User: How can a small binder engage a surface where arginines and lysines surround nonpolar patches, and much of the rest is loop? The target is a 1-acyl-sn-glycerol-3-phosphate acyltransferase from Chloroflexota.

Target sequence: MMALPEKPVSETYRPELTRLPRLTRWRVAFRWVMKGIAWLLSRLLLRINLTGSENLAKTGPALVISNHLGAADVVVGLAFSPKPIDALGKVELYDFPIVGKLMNWYGIIWVHRGRPDRRALRAALQGLAEGRIVGIAPEGRQSVSGELEQGVGGAAYLALKADVPVFPIAFTGTEDSHVFTSLKRFRRPYVTITIGAPFHLPKTGDRRADIDNGTDLMMRTLAKLLPPEYQGVYREKSKDANDTDETISKQL

Starting 68-residue minibinder: SDEEYKLMKEIHEYGQEQLKRLFEKAEKESEETGEDFDDAFDKYLEEYDKENEKNPDKWKYYYPLSFF

Predicted structure:
Amino acid sequence: MMALPEKPVSETYRPELTRLPRLTRWRVAFRWVMKGIAWLLSRLLLRINLTGSENLAKTGPALVISNHLGAADVVVGLAFSPKPIDALGKVELYDFPIVGKLMNWYGIIWVHRGRPDRRALRAALQGLAEGRIVGIAPEGRQSVSGELEQGVGGAAYLALKADVPVFPIAFTGTEDSHVFTSLKRFRRPYVTITIGAPFHLPKTGDRRADIDNGTDLMMRTLAKLLPPEYQGVYREKSKDANDTDETISKQL
Amino acid sequence: SDEEYKLMKEIHEYGQEQLKRLFEKAEKESEETGEDFDDAFDKYLEEYDKENEKNPDKWKYYYPLSFF
Repeated sequence: MMALPEKPVSETYRPELTRLPRLTRWRVAFRWVMKGIAWLLSRLLLRINLTGSENLAKTGPALVISNHLGAADVVVGLAFSPKPIDALGKVELYDFPIVGKLMNWYGIIWVHRGRPDRRALRAALQGLAEGRIVGIAPEGRQSVSGELEQGVGGAAYLALKADVPVFPIAFTGTEDSHVFTSLKRFRRPYVTITIGAPFHLPKTGDRRADIDNGTDLMMRTLAKLLPPEYQGVYREKSKDANDTDETISKQL
Repeated sequence: SDEEYKLMKEIHEYGQEQLKRLFEKAEKESEETGEDFDDAFDKYLEEYDKENEKNPDKWKYYYPLSFF
């Protein structure tokens, strides 16, 4: 068993940051400026194919869910959302130069990952109760495999408890390695954004089953918006010869 | 690399397992006492947060920045 290096507790564990940010006039203005910058960067640096924009959440309360492949999906998501939304961000980025300051000024909900974070869930519920739009990755983290990974129950719990519609958004091409490598070669990486129809999670008298079934519905909905190579653990069983041939043909 | 990937996966799986256990505790208490599931879950979440404030989990504070 490998021992992990010691981290400064004060730099890493910051529960006071895990709160719903106040939408002061300054923060609202900053969010719109950052959205404008994200739009400009997206148009300059990426080749973007957007479909389903008529499905985007324009008003809250609403829960926006997405897969999470890399930093570019955050940039593109902000660029093309109708208005800036509340989002969750890992607390380790708070101390990251420049990026941490921008995220803090934007006013994200800082989350302690690797465990359930009560303050983060309560902040998200507060935002939804106030009529805000909150974005979350039901995988609970950025995908390491580049494909959909097992969903966790936090997003479904939020949608069920707040009784809000769920708006699914699927990204392709936003993997950090793909984006960074392409830009180093002075190429604009091709990315897609697919917005699916909004839905509500079914409620029964069994909340635990509702959370499990709702998580599965969220993830299967995201998988349906993604090509097979991104579907990961939610990919239907492949007919290897036929699916492989079709995939190769479409990638050319 | 492979070691960073394994660590990230291990941290994520630990967090998933903890959330699952809290849901299971809330379900059991709700079935046994009639308490609302959401209230029971929030109670166990609070207990979990307080325990972690005293002894922070090593997974909680470590995450490779190469994947932000």

Model: It has to cover nonpolar surface without burying charges that lack partners. All structures and binding outcomes here are computed, and none has been checked by experiment.

User: The starting sequence is our working design. What does F37E/K60N do? Binder F37, in helix 2, lies against target R207, R208 and I211, while loop residue K60 has no regular partner.

Model: Predicted affinity decreases sharply, and no reliable bound arrangement emerges. Glutamate may suit the arginines' charge yet fail to replace a ring covering nonpolar atoms, though K60N could contribute.

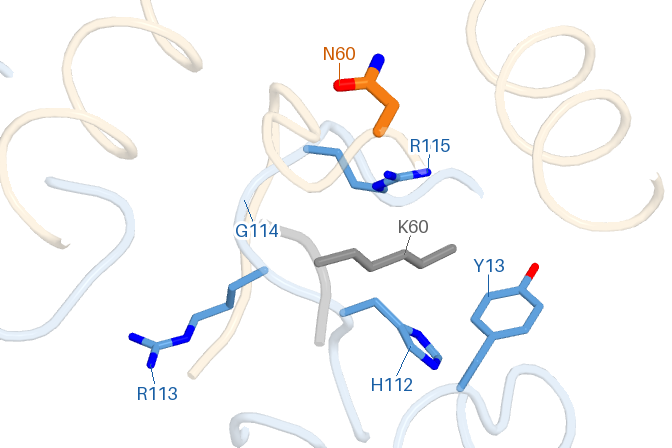
K60N is overlaid on the working pose near target Y13 and R115, with the old side chain gray, the new orange and target residues blue. In every panel, a dashed line is a polar contact in that particular model; the text counts only contacts that most of the models share.

User: What about K60W/F68L? The binder's terminal F68 touches target L93.

Model: This mutant is predicted to bind more weakly. The binder shifts, W60 meets target P5 and P8, and the L68 backbone hydrogen-bonds to target H68. These gains apparently do not repay the rearrangement, and either mutation could be responsible.

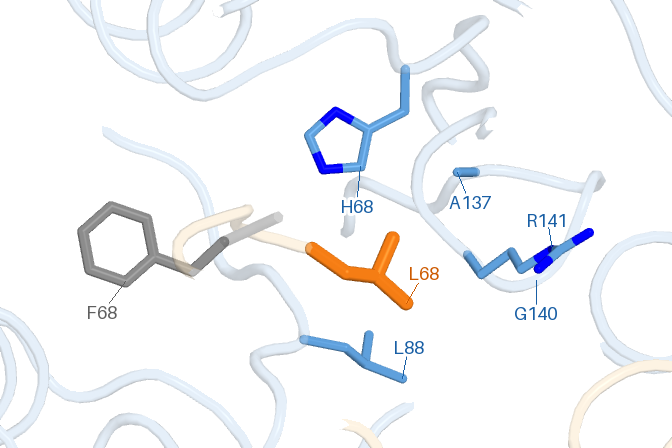
F68L is overlaid in the mutant's pose near target H68, L88 and R141.

User: And F23N/E27D, in helix 1? F23 sits among target G153, Y157, R208 and I211, and E27 forms a salt bridge with R208.

Model: The pair is predicted to be severely damaging, leaving no trustworthy pose. The likelier cause is F23N, since a small polar amide cannot fill the space of a phenyl ring.

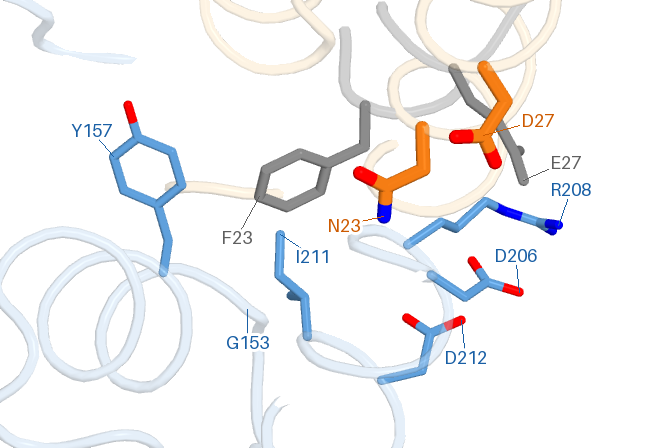
F23N/E27D appears with target Y157, D206, R208 and I211.

User: How does K9R/D49Y fare? Binder K9 grazes target R141, and D49 lies at the edge of target Y13, P116, R118 and R119.

Model: It is predicted to bind far more weakly, with no dependable placement. Replacing a small acid with a bulky ring beside arginines may be the problem, but K9R is not ruled out.

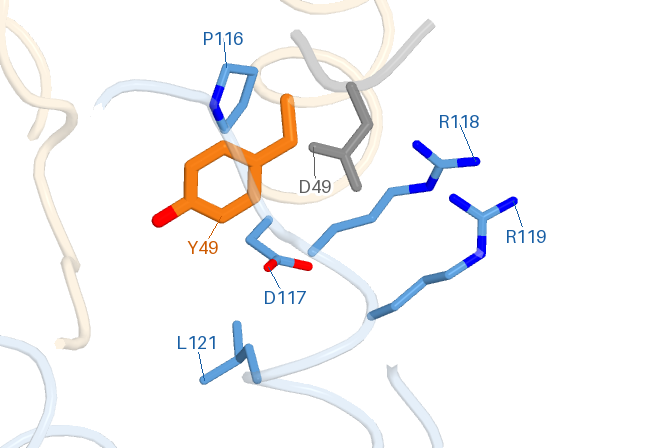
D49Y is shown beside target P116, R118 and R119.

User: F37N/D49E changes the ring facing target I211 and that same aspartate. What follows?

Model: Predicted affinity decreases greatly, and the complex cannot be modelled with confidence. D49E keeps its charge, so suspicion falls on losing the ring, although the acid's length may also matter.

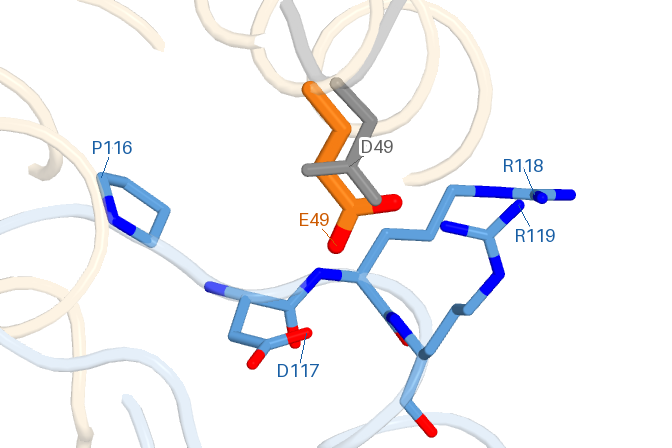
D49E is overlaid on the working pose near target R118 and R119.

User: What happens with H12L/F41L? Binder H12 hydrogen-bonds to the target's E139 backbone and touches G140 and R141. Binder F41 rests on target L121 and Y157.

Model: This is predicted to be damaging. In a shifted pose, L12 retains only R141 and L41 only Y157. Leucine's side chain cannot hydrogen-bond and covers less than phenylalanine's, so both losses plausibly count.

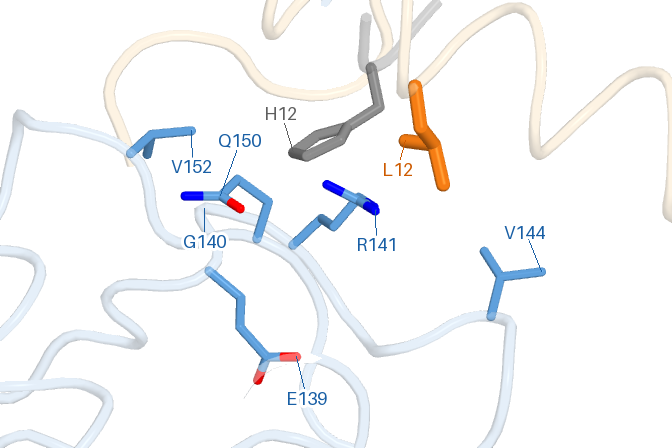
H12L is drawn with target E139, G140 and R141.

User: And D42H/K60L? Binder D42 forms salt bridges with target R118 and R122, whereas K60 has no lasting contact.

Model: Much weaker binding is predicted, without a credible pose. Mostly neutral histidine probably cannot satisfy the arginine pair. Still, every K60 mutant so far has lost ground, so that mutation may share the cost.

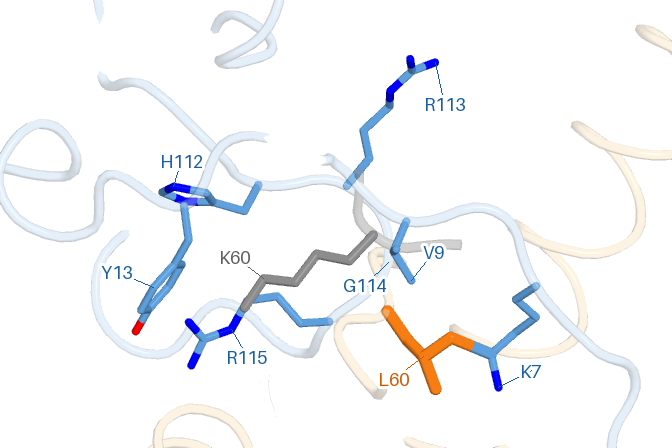
K60L appears near target K7, Y13 and R115.

User: What about L7F/Q18E? Binder L7 touches target L4, and Q18 touches target P116.

Model: Both are predicted to be tolerated, without a gain that would carry them forward. F7 has no stable partner, E18 stays on P116, and binder E27 loses its bridge to target R208. The L4 contact therefore seems dispensable.

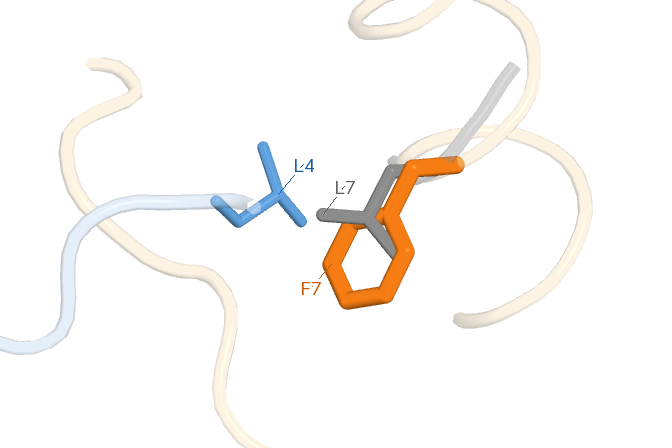
L7F is shown with target L4.

User: How about Q16H/F68Y? Those binder residues lie against target V152 and L93, respectively.

Model: Predicted affinity is about unchanged. The pose moves, H16 keeps V152, and Y68 only brushes target K90, R113 and Q142. This suggests that the L93 contact contributes little.

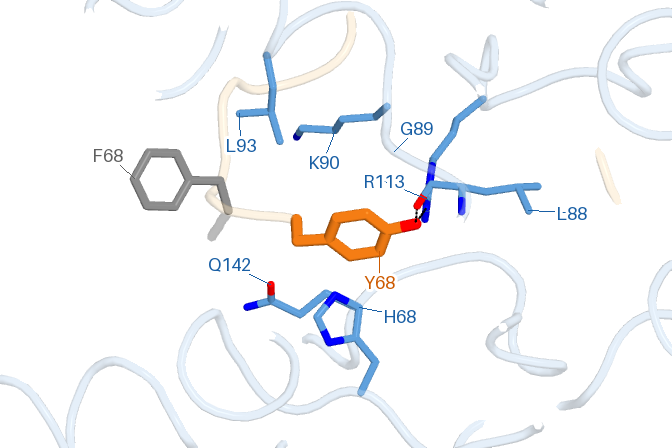
F68Y is drawn among target K90, L93, R113 and Q142.

User: What does I11N/F37E do? Binder I11 skims target G114, and F37 covers the patch around target I211.

Model: It is predicted to be highly damaging, with no convincing complex. Polar replacements of F37 fare badly with different companions, which implicates the ring without isolating it.

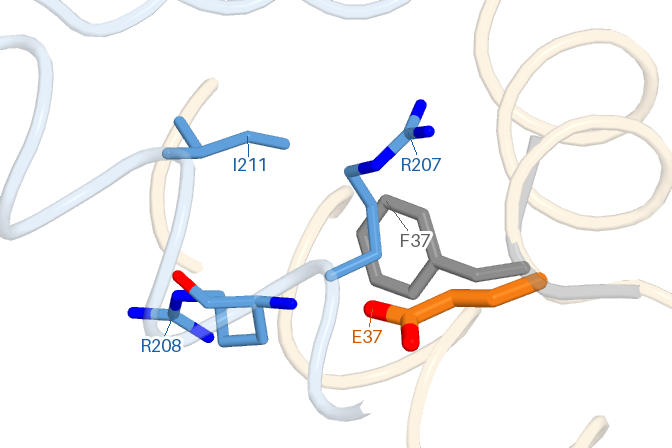
F37E is overlaid on the working pose beside target R207, R208 and I211.

User: And H12D/E53G? H12 bonds to the target's E139 backbone, while binder loop residue E53 hydrogen-bonds to target Y13 and pairs with R119.

Model: This mutant is predicted to bind more tightly and becomes the working design. As the binder shifts, D12 forms a salt bridge with target R113 and still touches R141. Binder Q16 takes over the E139 backbone bond, and G53 reaches Y13 through its own backbone. The new charge pair plausibly helps, though glycine's flexibility may enable the shift.

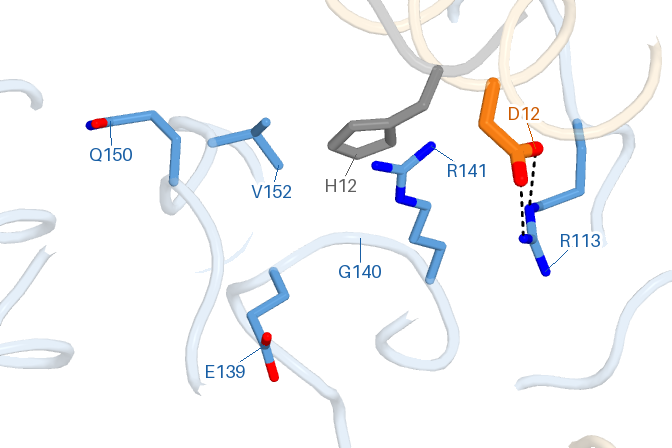
H12D appears with target R113, E139 and R141.

User: From there, what about I11Y/E31K? Binder I11 now touches target P8, and E31 has no consistent partner.

Model: Predicted affinity increases, so both mutations join the working design. Y11 lies against target V9, E11 and G114 and hydrogen-bonds to E11 and E92. K31 makes no lasting contact, so tyrosine, offering both a broad ring and a hydroxyl, is the likelier contributor.

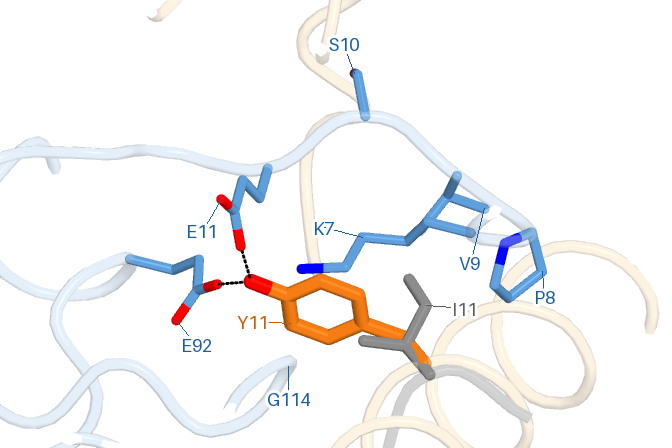
I11Y is shown among target V9, E11, E92 and G114.

User: What of W59Y/L65F in the binder's loop? W59 rests on target K7 and E11, and L65 on target E92.

Model: The pair is predicted to be tolerated but is not kept. Neither new ring holds a persistent contact, suggesting that the original contacts add little.

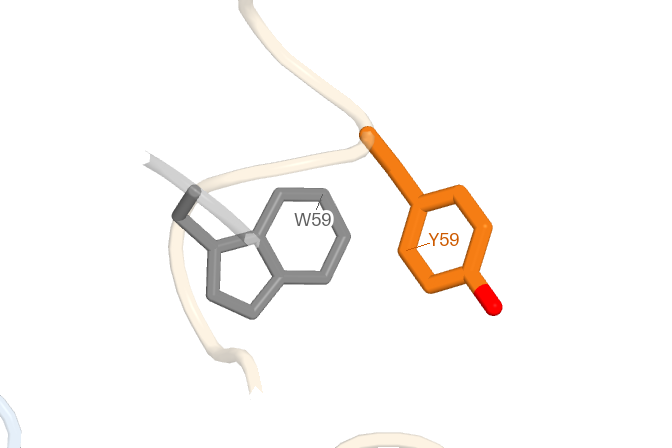
W59Y is overlaid in the mutant's pose, with no target residue close enough to draw.

User: And D12E/D49T? Binder D12 pairs with target R113, and D49 now pairs with target R115.

Model: Predicted affinity decreases steeply, and no reliable pose remains. The longer glutamate may misplace its charge, while threonine cannot form a salt bridge. Either could explain the loss.

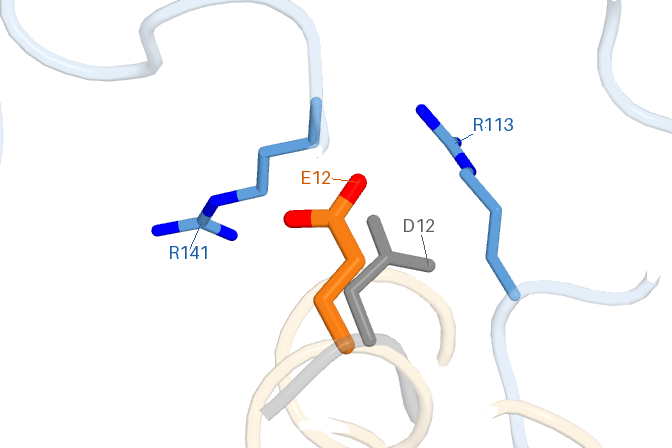
D12E is overlaid on the working pose near target R113 and R141.

User: How does Q18Y/F67V do? Binder Q18 touches target P116, and F67 lies against target F96 and V99.

Model: It is predicted to bind much more weakly. Y18 keeps P116 and adds target L4, but V67 reaches only F96, and binder Y11 loses its hydrogen bond to target E92. The smaller valine may loosen a hydrophobic anchor, although Y18 could also disturb the fit.

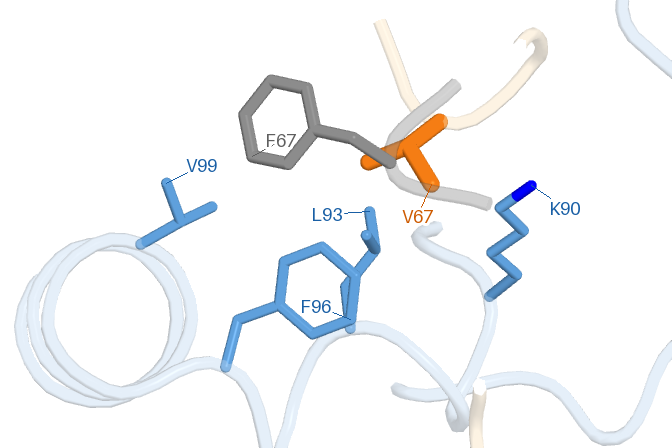
F67V is drawn with target L93, F96 and V99.

User: What about Q16H/L65F? Binder Q16 bonds to the target's E139 backbone and touches V152, while L65 meets target E92.

Model: Predicted binding stays about level, and the working design stands. H16 contacts target G140 and V152 without the hydrogen bond, and F65 finds no regular partner. Histidine's packing may offset the lost bond.

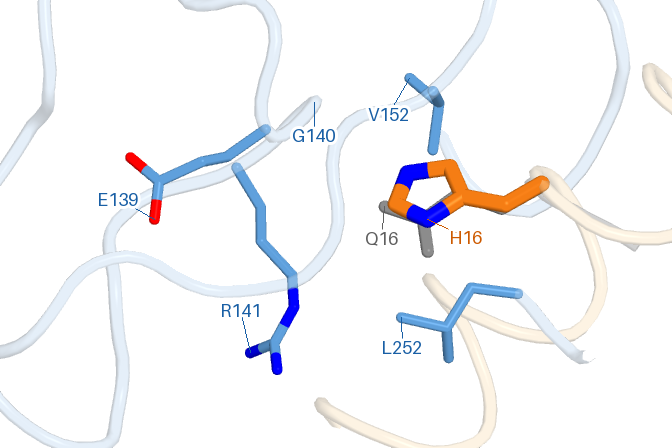
Q16H appears beside target E139, G140 and V152.

User: And E27D/W59Y? Binder E27 pairs with target R208 near the like-charged D206, and W59 touches target K7 and E11.

Model: These are predicted to be tolerated, with no advantage. D27 touches R208 without the salt bridge, Y59 meets target E6 and K7, and binder K31 pairs with D206, perhaps compensating. This also points toward F23N as the problem in F23N/E27D, though the background differs.

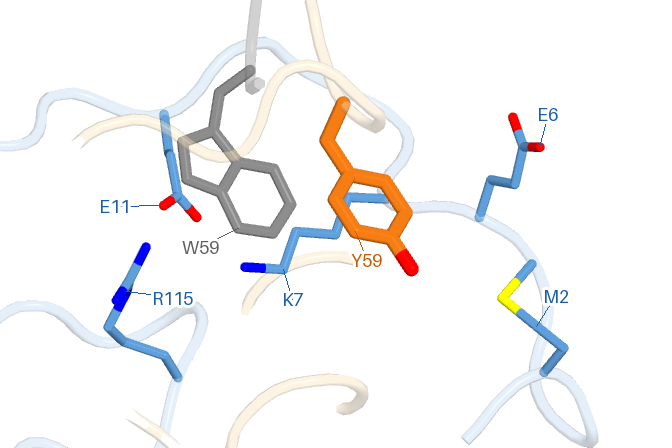
W59Y is shown near target E6, K7 and E11.

User: Which design comes out best overall?

Model: The one carrying I11Y/H12D/E31K/E53G, which has a confidently modelled interface and is predicted to bind more tightly than the start.

Its sequence: SDEEYKLMKEYDEYGQEQLKRLFEKAEKESKETGEDFDDAFDKYLEEYDKENGKNPDKWKYYYPLSFF

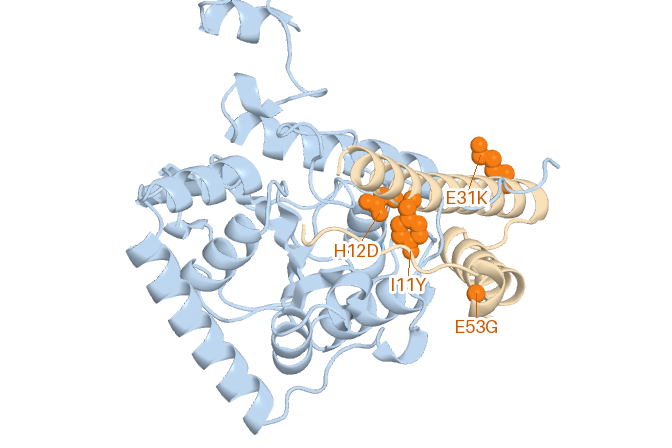
The whole complex shows the target in pale blue and the binder in pale orange, with I11Y/H12D/E31K/E53G as orange spheres.

User: What does this target want from a binder?

Model: The predictions favor aromatic rings on its nonpolar patches: binder F23 and F37 around target R208 and I211, F41 on target L121 and Y157, and F67 on target F96 and V99. They also favor short acids facing arginines, with binder D12, D42 and D49 meeting target R113, R118 with R122, and R115, respectively. At binder position 11, they favor a tyrosine that both packs and hydrogen-bonds.

Binder positions 7, 16, 27, 59 and 65 appear more forgiving. The predictions argue against shrinking the anchoring rings, making them polar, or replacing those aspartates, possibly even with glutamate. Because the mutations come in pairs, each single-position preference remains an inference.